A binder for this target has to cover a chemically mixed surface, where polar side chains and loop backbone lie among leucines and tryptophans. Covering nonpolar groups is generally favorable, but a polar group that gives up its water needs a hydrogen-bonding partner in return. The problem is to meet both demands with one shape.

The target is a DprA winged helix domain-containing protein from Burkholderiales, and the sequence used may be just one domain of it: MDAQSPSREVAAAAEVIRQHLLQHPQASDTAEGIQRWWVLPQLGEVSLQVVEAALALLETEGVIQRLQQAWAPTAYLAARPQGEGRRPTDH

The starting binder is a helical miniprotein of 83 residues: MTAEELRAEKERILAEMERILAEDEPSEEEIQAYDSARIIEEASRDSDDVYSLRSNVGVMLDLLEGLRALKRARRARRARRAR

All structures and effects described here come from computational prediction, not from measurement. Each variant carries one or more swaps in the binder and is compared with the working design, the best one up to that point. At the outset, that is the starting binder, which has no reliably modelled position on the target.

## Variant 1: S44Q and N56M

Which direction does predicted binding move with S44Q and N56M? Nowhere; it stays about flat. The first swap lengthens a polar side chain in the binder's helix 2, and the second trades an amide for a flexible, nonpolar side chain in helix 3. The binder's placement is uncertain with or without them, so no contacts can be compared. Neither swap is kept.

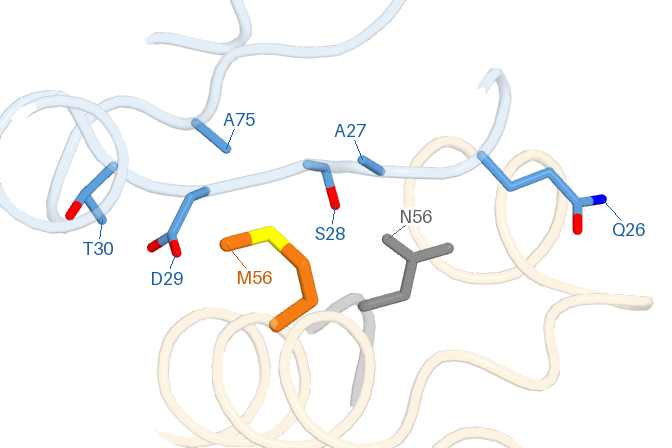
N56M is shown near target Gln26, Ala27 and Ser28, with the old side chain in gray, the new one in orange and the target's residues in blue. Each close-up shows one of several predicted models, with close polar atoms joined by dashes; the text goes by what most predictions agree on, which may be fewer bonds.

## Variant 2: V59F and L70I

Are V59F and L70I tolerated without loss of predicted affinity? No, some is lost. Both lie in helix 3, where one introduces a large aromatic ring and the other moves a branch closer to the backbone. With no dependable model of the complex, the loss has no structural explanation, and neither swap can be singled out. Both are dropped.

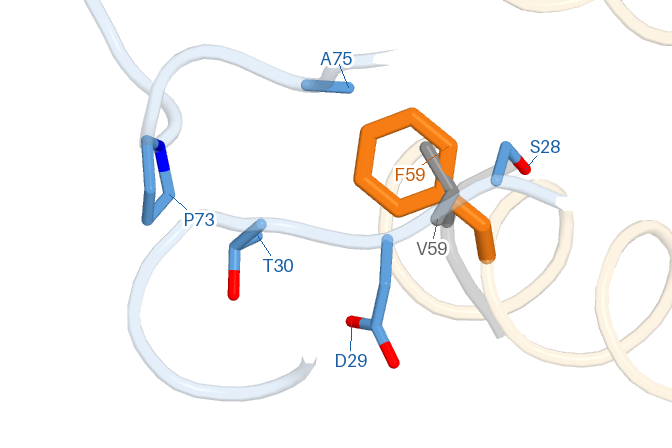
V59F is shown with target Ser28, Asp29, Thr30, Pro73 and Ala75.

## Variant 3: Y51L

If we bring in Y51L, is the binder expected to hold onto the target any differently? Not really; it is much the same as before. Leucine keeps some nonpolar bulk at this helix 3 position but lacks the ring and hydroxyl. The binder still finds no definite orientation, so this says little about the ring's value. Tyr51 stays.

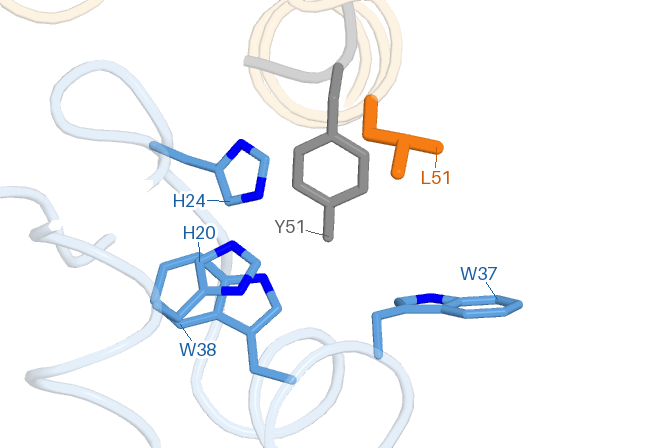
Y51L is shown with target His20, His24, Trp37 and Trp38.

## Variant 4: V59A

What does V59A do to the binder's predicted affinity? It lowers it. Alanine generally suits a helix better than valine does, but it offers less surface for packing. That lost surface may matter, though the placement is too uncertain to show it. The binder retains Val59.

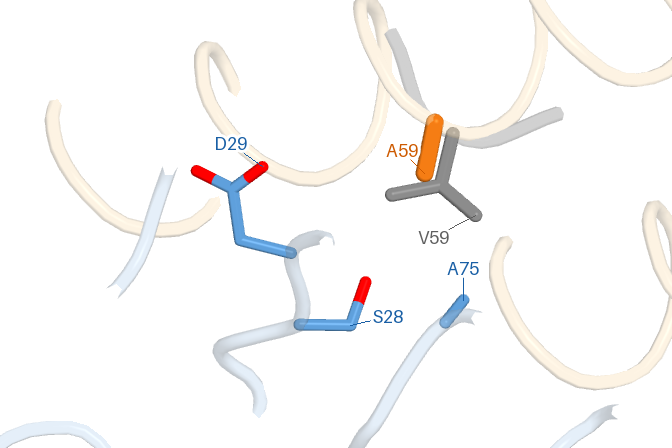
V59A is shown with target Ser28, Asp29 and Ala75.

## Variant 5: A43V and S55Q

Which way does computed binding move with A43V and S55Q? It stays roughly level. These swaps enlarge small side chains in helix 2 and helix 3, respectively, without settling the binder onto the target. The starting sequence remains the working design.

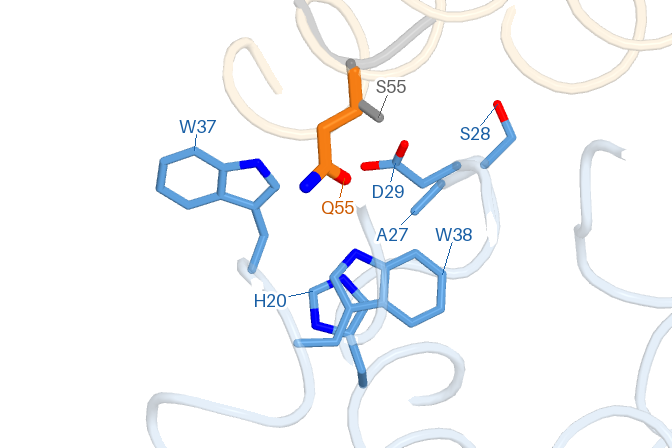
S55Q is shown with target His20, Ala27, Ser28, Asp29, Trp37 and Trp38.

## Variant 6: S36N

Is S36N tolerated without loss of predicted affinity? Yes, and it even improves greatly. With serine at this helix 2 position, the binder had no settled placement, and now it has one. Its Asn36 packs against target Leu67 and hydrogen-bonds to the backbone of target Gln68 and to Gln69.

Asparagine reaches farther than serine, and its amide can donate and accept hydrogen bonds at once. That plausibly lets it fix the binder in register where the target's strand runs into a loop. This variant becomes the working design.

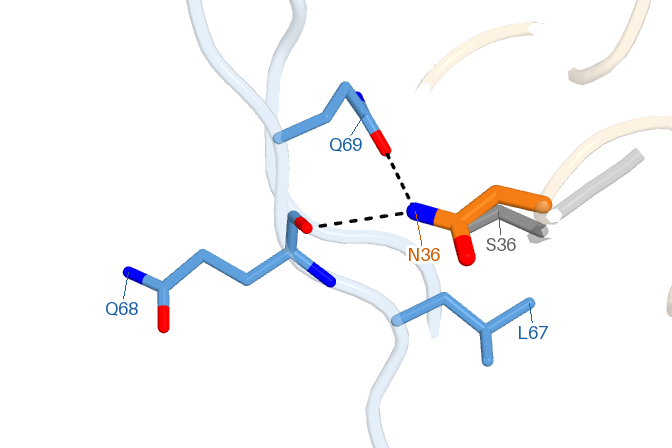
S36N is shown with target Leu67, Gln68 and Gln69.

## Variant 7: I40S

With I40S, does the modelled binder grip the target any differently? Yes, it loses a great deal of its hold. The binder's Ile40, in helix 2, rests against target Leu67, whereas serine only grazes Leu67 and Ser28. A small polar group is probably a poor cover for an exposed leucine.

The effects spread to helix 3. Binder Val59 gains contact with target Ala75, but binder Tyr51 leaves target His24, and binder Ser52 loses its hydrogen bond to the backbone of target Ala27. Ile40 is retained.

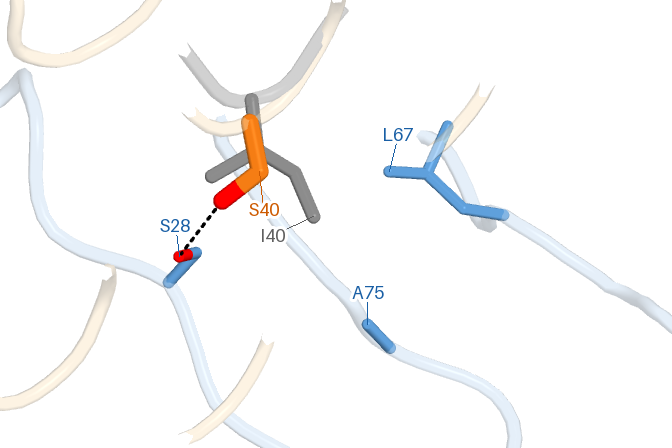
I40S is shown with target Ser28, Leu67 and Ala75.

## Variant 8: E11R and Y51F

What do E11R and Y51F do to predicted affinity? They raise it. Position 11, in helix 1, makes no lasting contact with the target as either glutamate or arginine. The binder's Tyr51 lies against target His20 and His24, and Phe51 keeps those partners while adding target Trp38.

Without the hydroxyl, the ring may nestle more easily among these aromatic side chains. Still, the swaps arrive together, and the charge reversal could act at a distance or on the binder's fold, so neither earns sole credit. Both enter the working design.

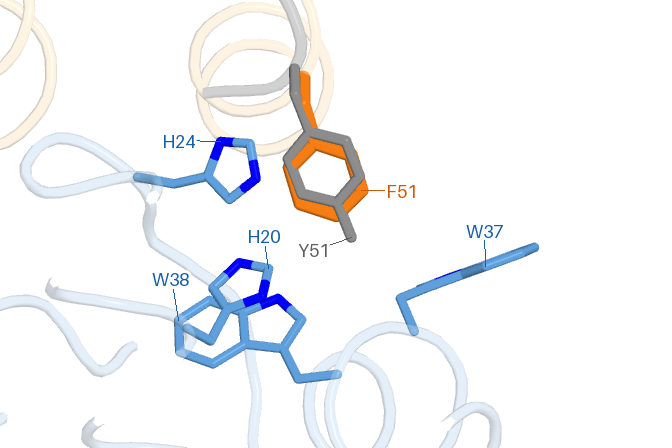
Y51F is shown with target His20, His24, Trp37 and Trp38.

## Variant 9: S44E

In which direction does S44E move predicted binding? Sharply downward. The binder's Ser44 only brushes target Gln26, while glutamate presses against it. The new side chain gains contact but no hydrogen bond, so it may be crowding this loop or shielding its own charge from water without compensation. Ser44 stays.

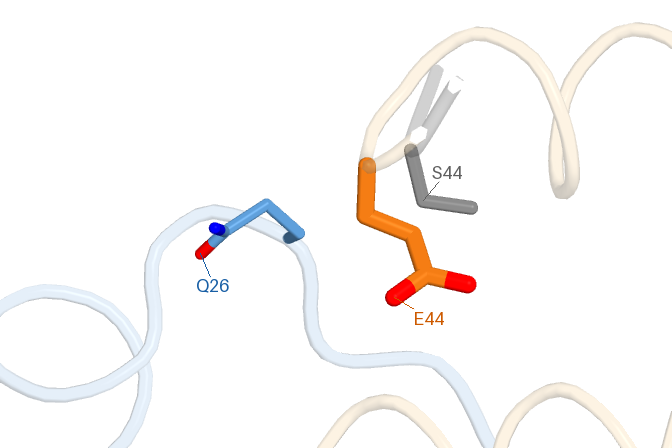
S44E is shown with target Gln26.

## Variant 10: L63M

Is L63M accepted without a loss of computed affinity? Yes, and there is even a gain. In helix 3, the binder's Leu63 contacts target Gln69, and methionine keeps that contact while also reaching target Leu67. Farther along the helix, binder Leu70 now meets target Ala70.

Methionine is longer than leucine and unbranched, which probably lets it bend toward the nonpolar patch that helix 2 already covers. Met63 joins the working design.

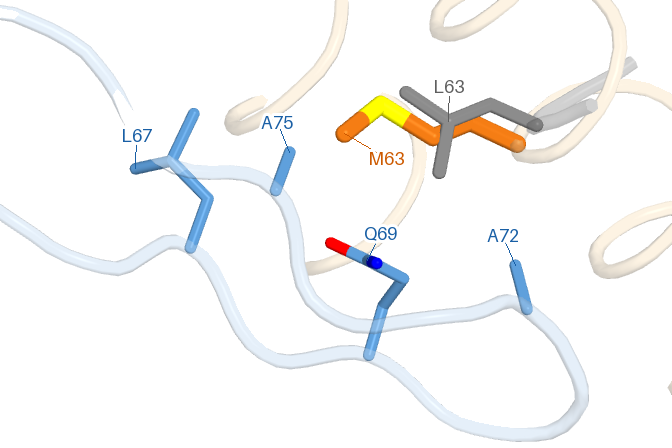
L63M is shown with target Leu67, Gln69, Ala72 and Ala75.

## Variant 11: V59S

If we bring in V59S, does the binder's predicted hold change? Yes, it weakens greatly. The binder's Val59 sits against target Asp29, while serine makes only glancing contact with target Ser28, Asp29, Thr30 and Ala75. Although the neighborhood is largely polar, valine's nonpolar bulk seems to fill a space that serine cannot. This reading also fits the earlier loss with alanine. The swap is discarded.

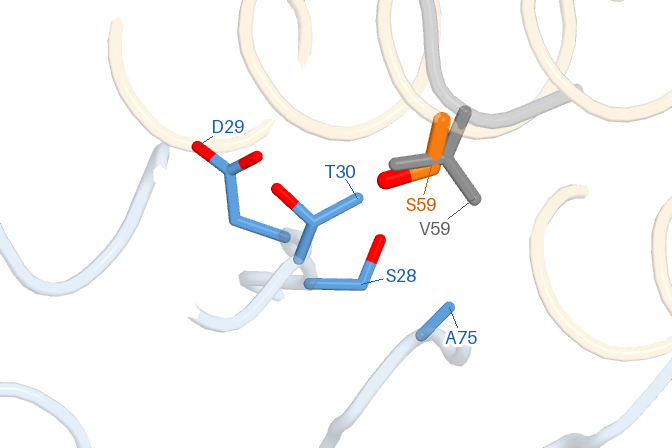
V59S is shown with target Ser28, Asp29, Thr30 and Ala75.

## Variant 12: I40L and M63Y

What do I40L and M63Y do to expected affinity? They lower it steeply. The binder's Leu40 maintains isoleucine's contact with target Leu67 and adds target Leu77. Its Tyr63 stays on target Gln69 but exchanges Leu67 for Ala72.

Elsewhere, binder Ser52 gains a hydrogen bond to the backbone of target Ala27, while binder Asp62 and Leu70 part from target Pro73 and Ala70, respectively. A rigid ring may be displacing this end of helix 3, but the leucine swap could contribute too. Neither is carried forward.

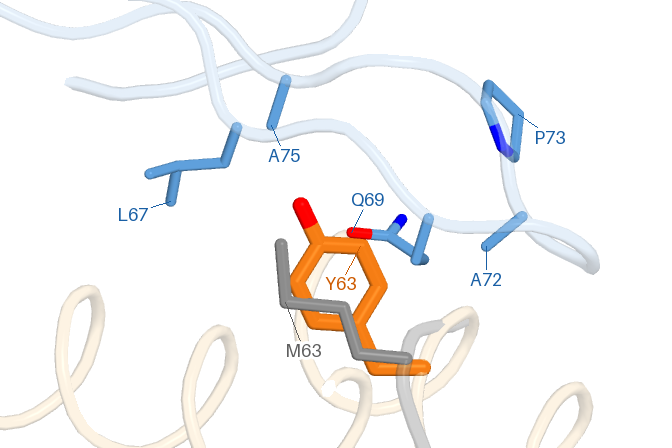
M63Y is shown with target Leu67, Gln69, Ala72, Pro73 and Ala75.

## Variant 13: G66T

Where does modelled binding go with G66T? A long way down. The binder's Gly66, in helix 3, lightly touches target Ala70 and Trp71. Threonine instead bears on target Ala72, and again binder Asp62 loses target Pro73 and binder Leu70 loses target Ala70.

Having no side chain, glycine probably lets the helix lie close to this loop, whereas a branched residue props the two apart. Gly66 remains.

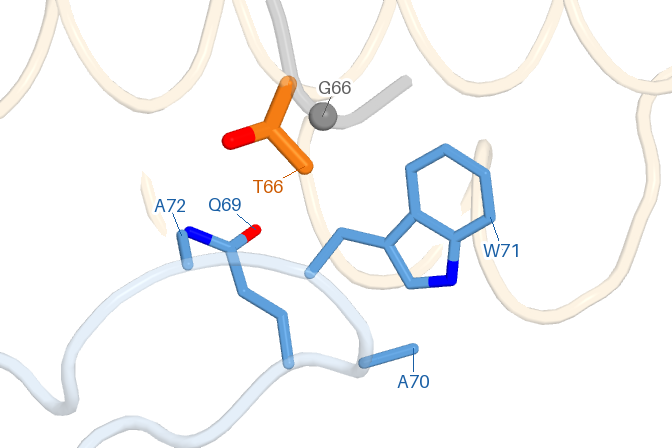
G66T is shown with target Gln69, Ala70, Trp71 and Ala72.

## Variant 14: I39V

Is I39V tolerated without loss of predicted affinity? Yes, with essentially no change. Either side chain at this helix 2 position packs against target Leu67, so isoleucine's extra carbon appears dispensable. With nothing gained, the working design keeps Ile39.

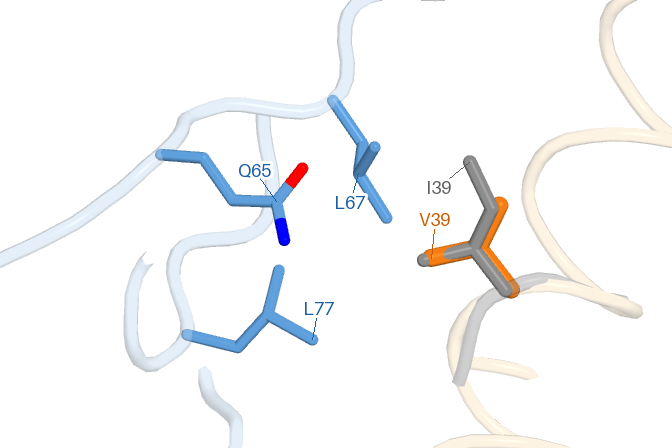
I39V is shown with target Gln65, Leu67 and Leu77.

## Variant 15: A43V and S44Q

With A43V and S44Q together, is the binder expected to hold on any differently? Yes, it loses much of its grip. Binder residue 43 hydrogen-bonds to target Gln26 through its own backbone, whether it is alanine or valine. Where binder Ser44 only skimmed Gln26, glutamine packs against it and bonds to its backbone.

These added contacts do not explain the loss. Crowding would fit the S44E result, though valine may share the blame. Each swap appeared earlier in a pair that changed little, but the binder then had no defined interface to disturb. Both are set aside.

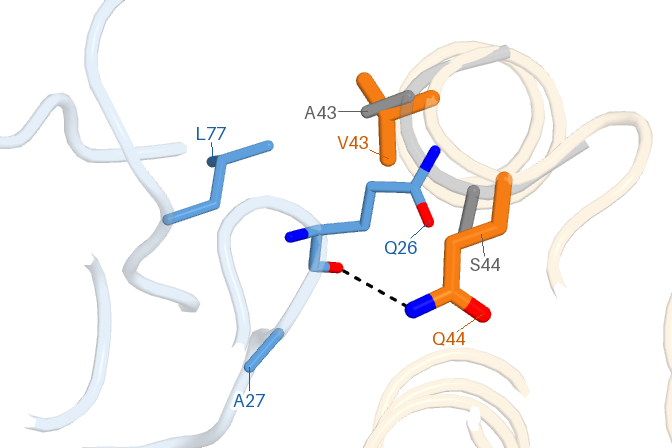
A43V and S44Q are shown with target Gln26, Ala27 and Leu77.

## Variant 16: V59N

What does V59N do to computed affinity? It reduces it. Asparagine gives up valine's packing against target Asp29 and hydrogen-bonds to target Ser28, including its backbone. Those bonds apparently do not repay the lost packing and the cost of taking an amide out of water. Together with the alanine and serine results, and less directly the paired phenylalanine swap, this suggests a preference for a compact, branched, nonpolar side chain. Val59 stays.

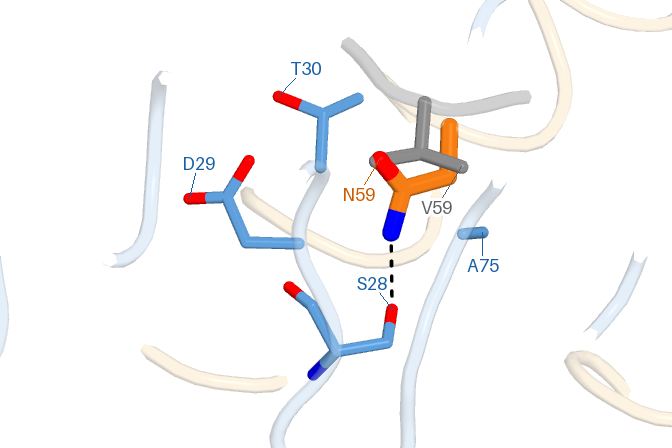
V59N is shown with target Ser28, Asp29, Thr30 and Ala75.

## What this target wants

The best design is variant 10, which carries E11R, S36N, Y51F and L63M. It has a confidently modelled interface and is predicted to bind far better than the starting binder.

Its sequence is: MTAEELRAEKRRILAEMERILAEDEPSEEEIQAYDNARIIEEASRDSDDVFSLRSNVGVMLDMLEGLRALKRARRARRARRAR

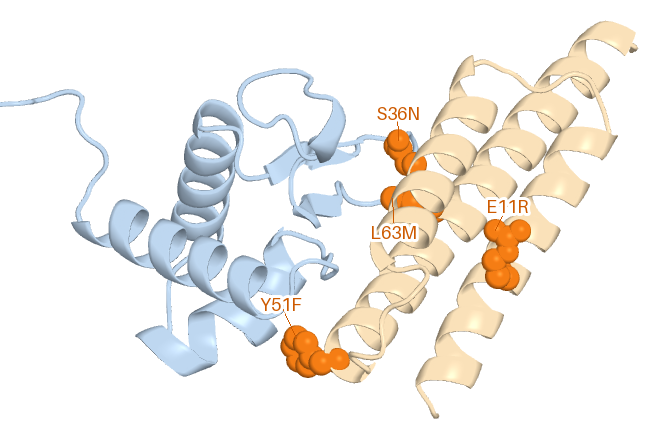
The final complex is shown with the target in pale blue, the binder in pale orange and the side chains that differ from the start as orange spheres.

The predictions favor a nonpolar cluster over target Leu67, with a polar anchor beside it. The binder's Asn36 supplies that anchor by hydrogen-bonding to target Gln68 and Gln69. Binder position 40 needs nonpolar bulk, position 39 accepts isoleucine or valine, and position 63 does better with flexible methionine than with leucine.

Along helix 3, the models favor valine at binder position 59, against target Asp29. Phenylalanine at 51 lies against target His20 and Trp38, though its benefit is not separated from that of Arg11. Glycine at 66 appears to let binder Asp62, Ala69 and Leu70 approach the target loop that holds Ala70, Trp71 and Pro73.

The target loop from His24 to Ser28 is met mainly by hydrogen bonds, from binder Ser47, Asp49, Ser55, Asn56 and the backbone of Ala43. These appear in the final model, but none is tested alone.

The predictions argue against serine at binder position 40, smaller or polar residues at 59, glutamate at 44 and threonine at 66. They also disfavor the pairs A43V with S44Q, I40L with M63Y, and V59F with L70I. Extra contact at one residue is no guarantee of better predicted binding, especially when neighboring contacts are lost.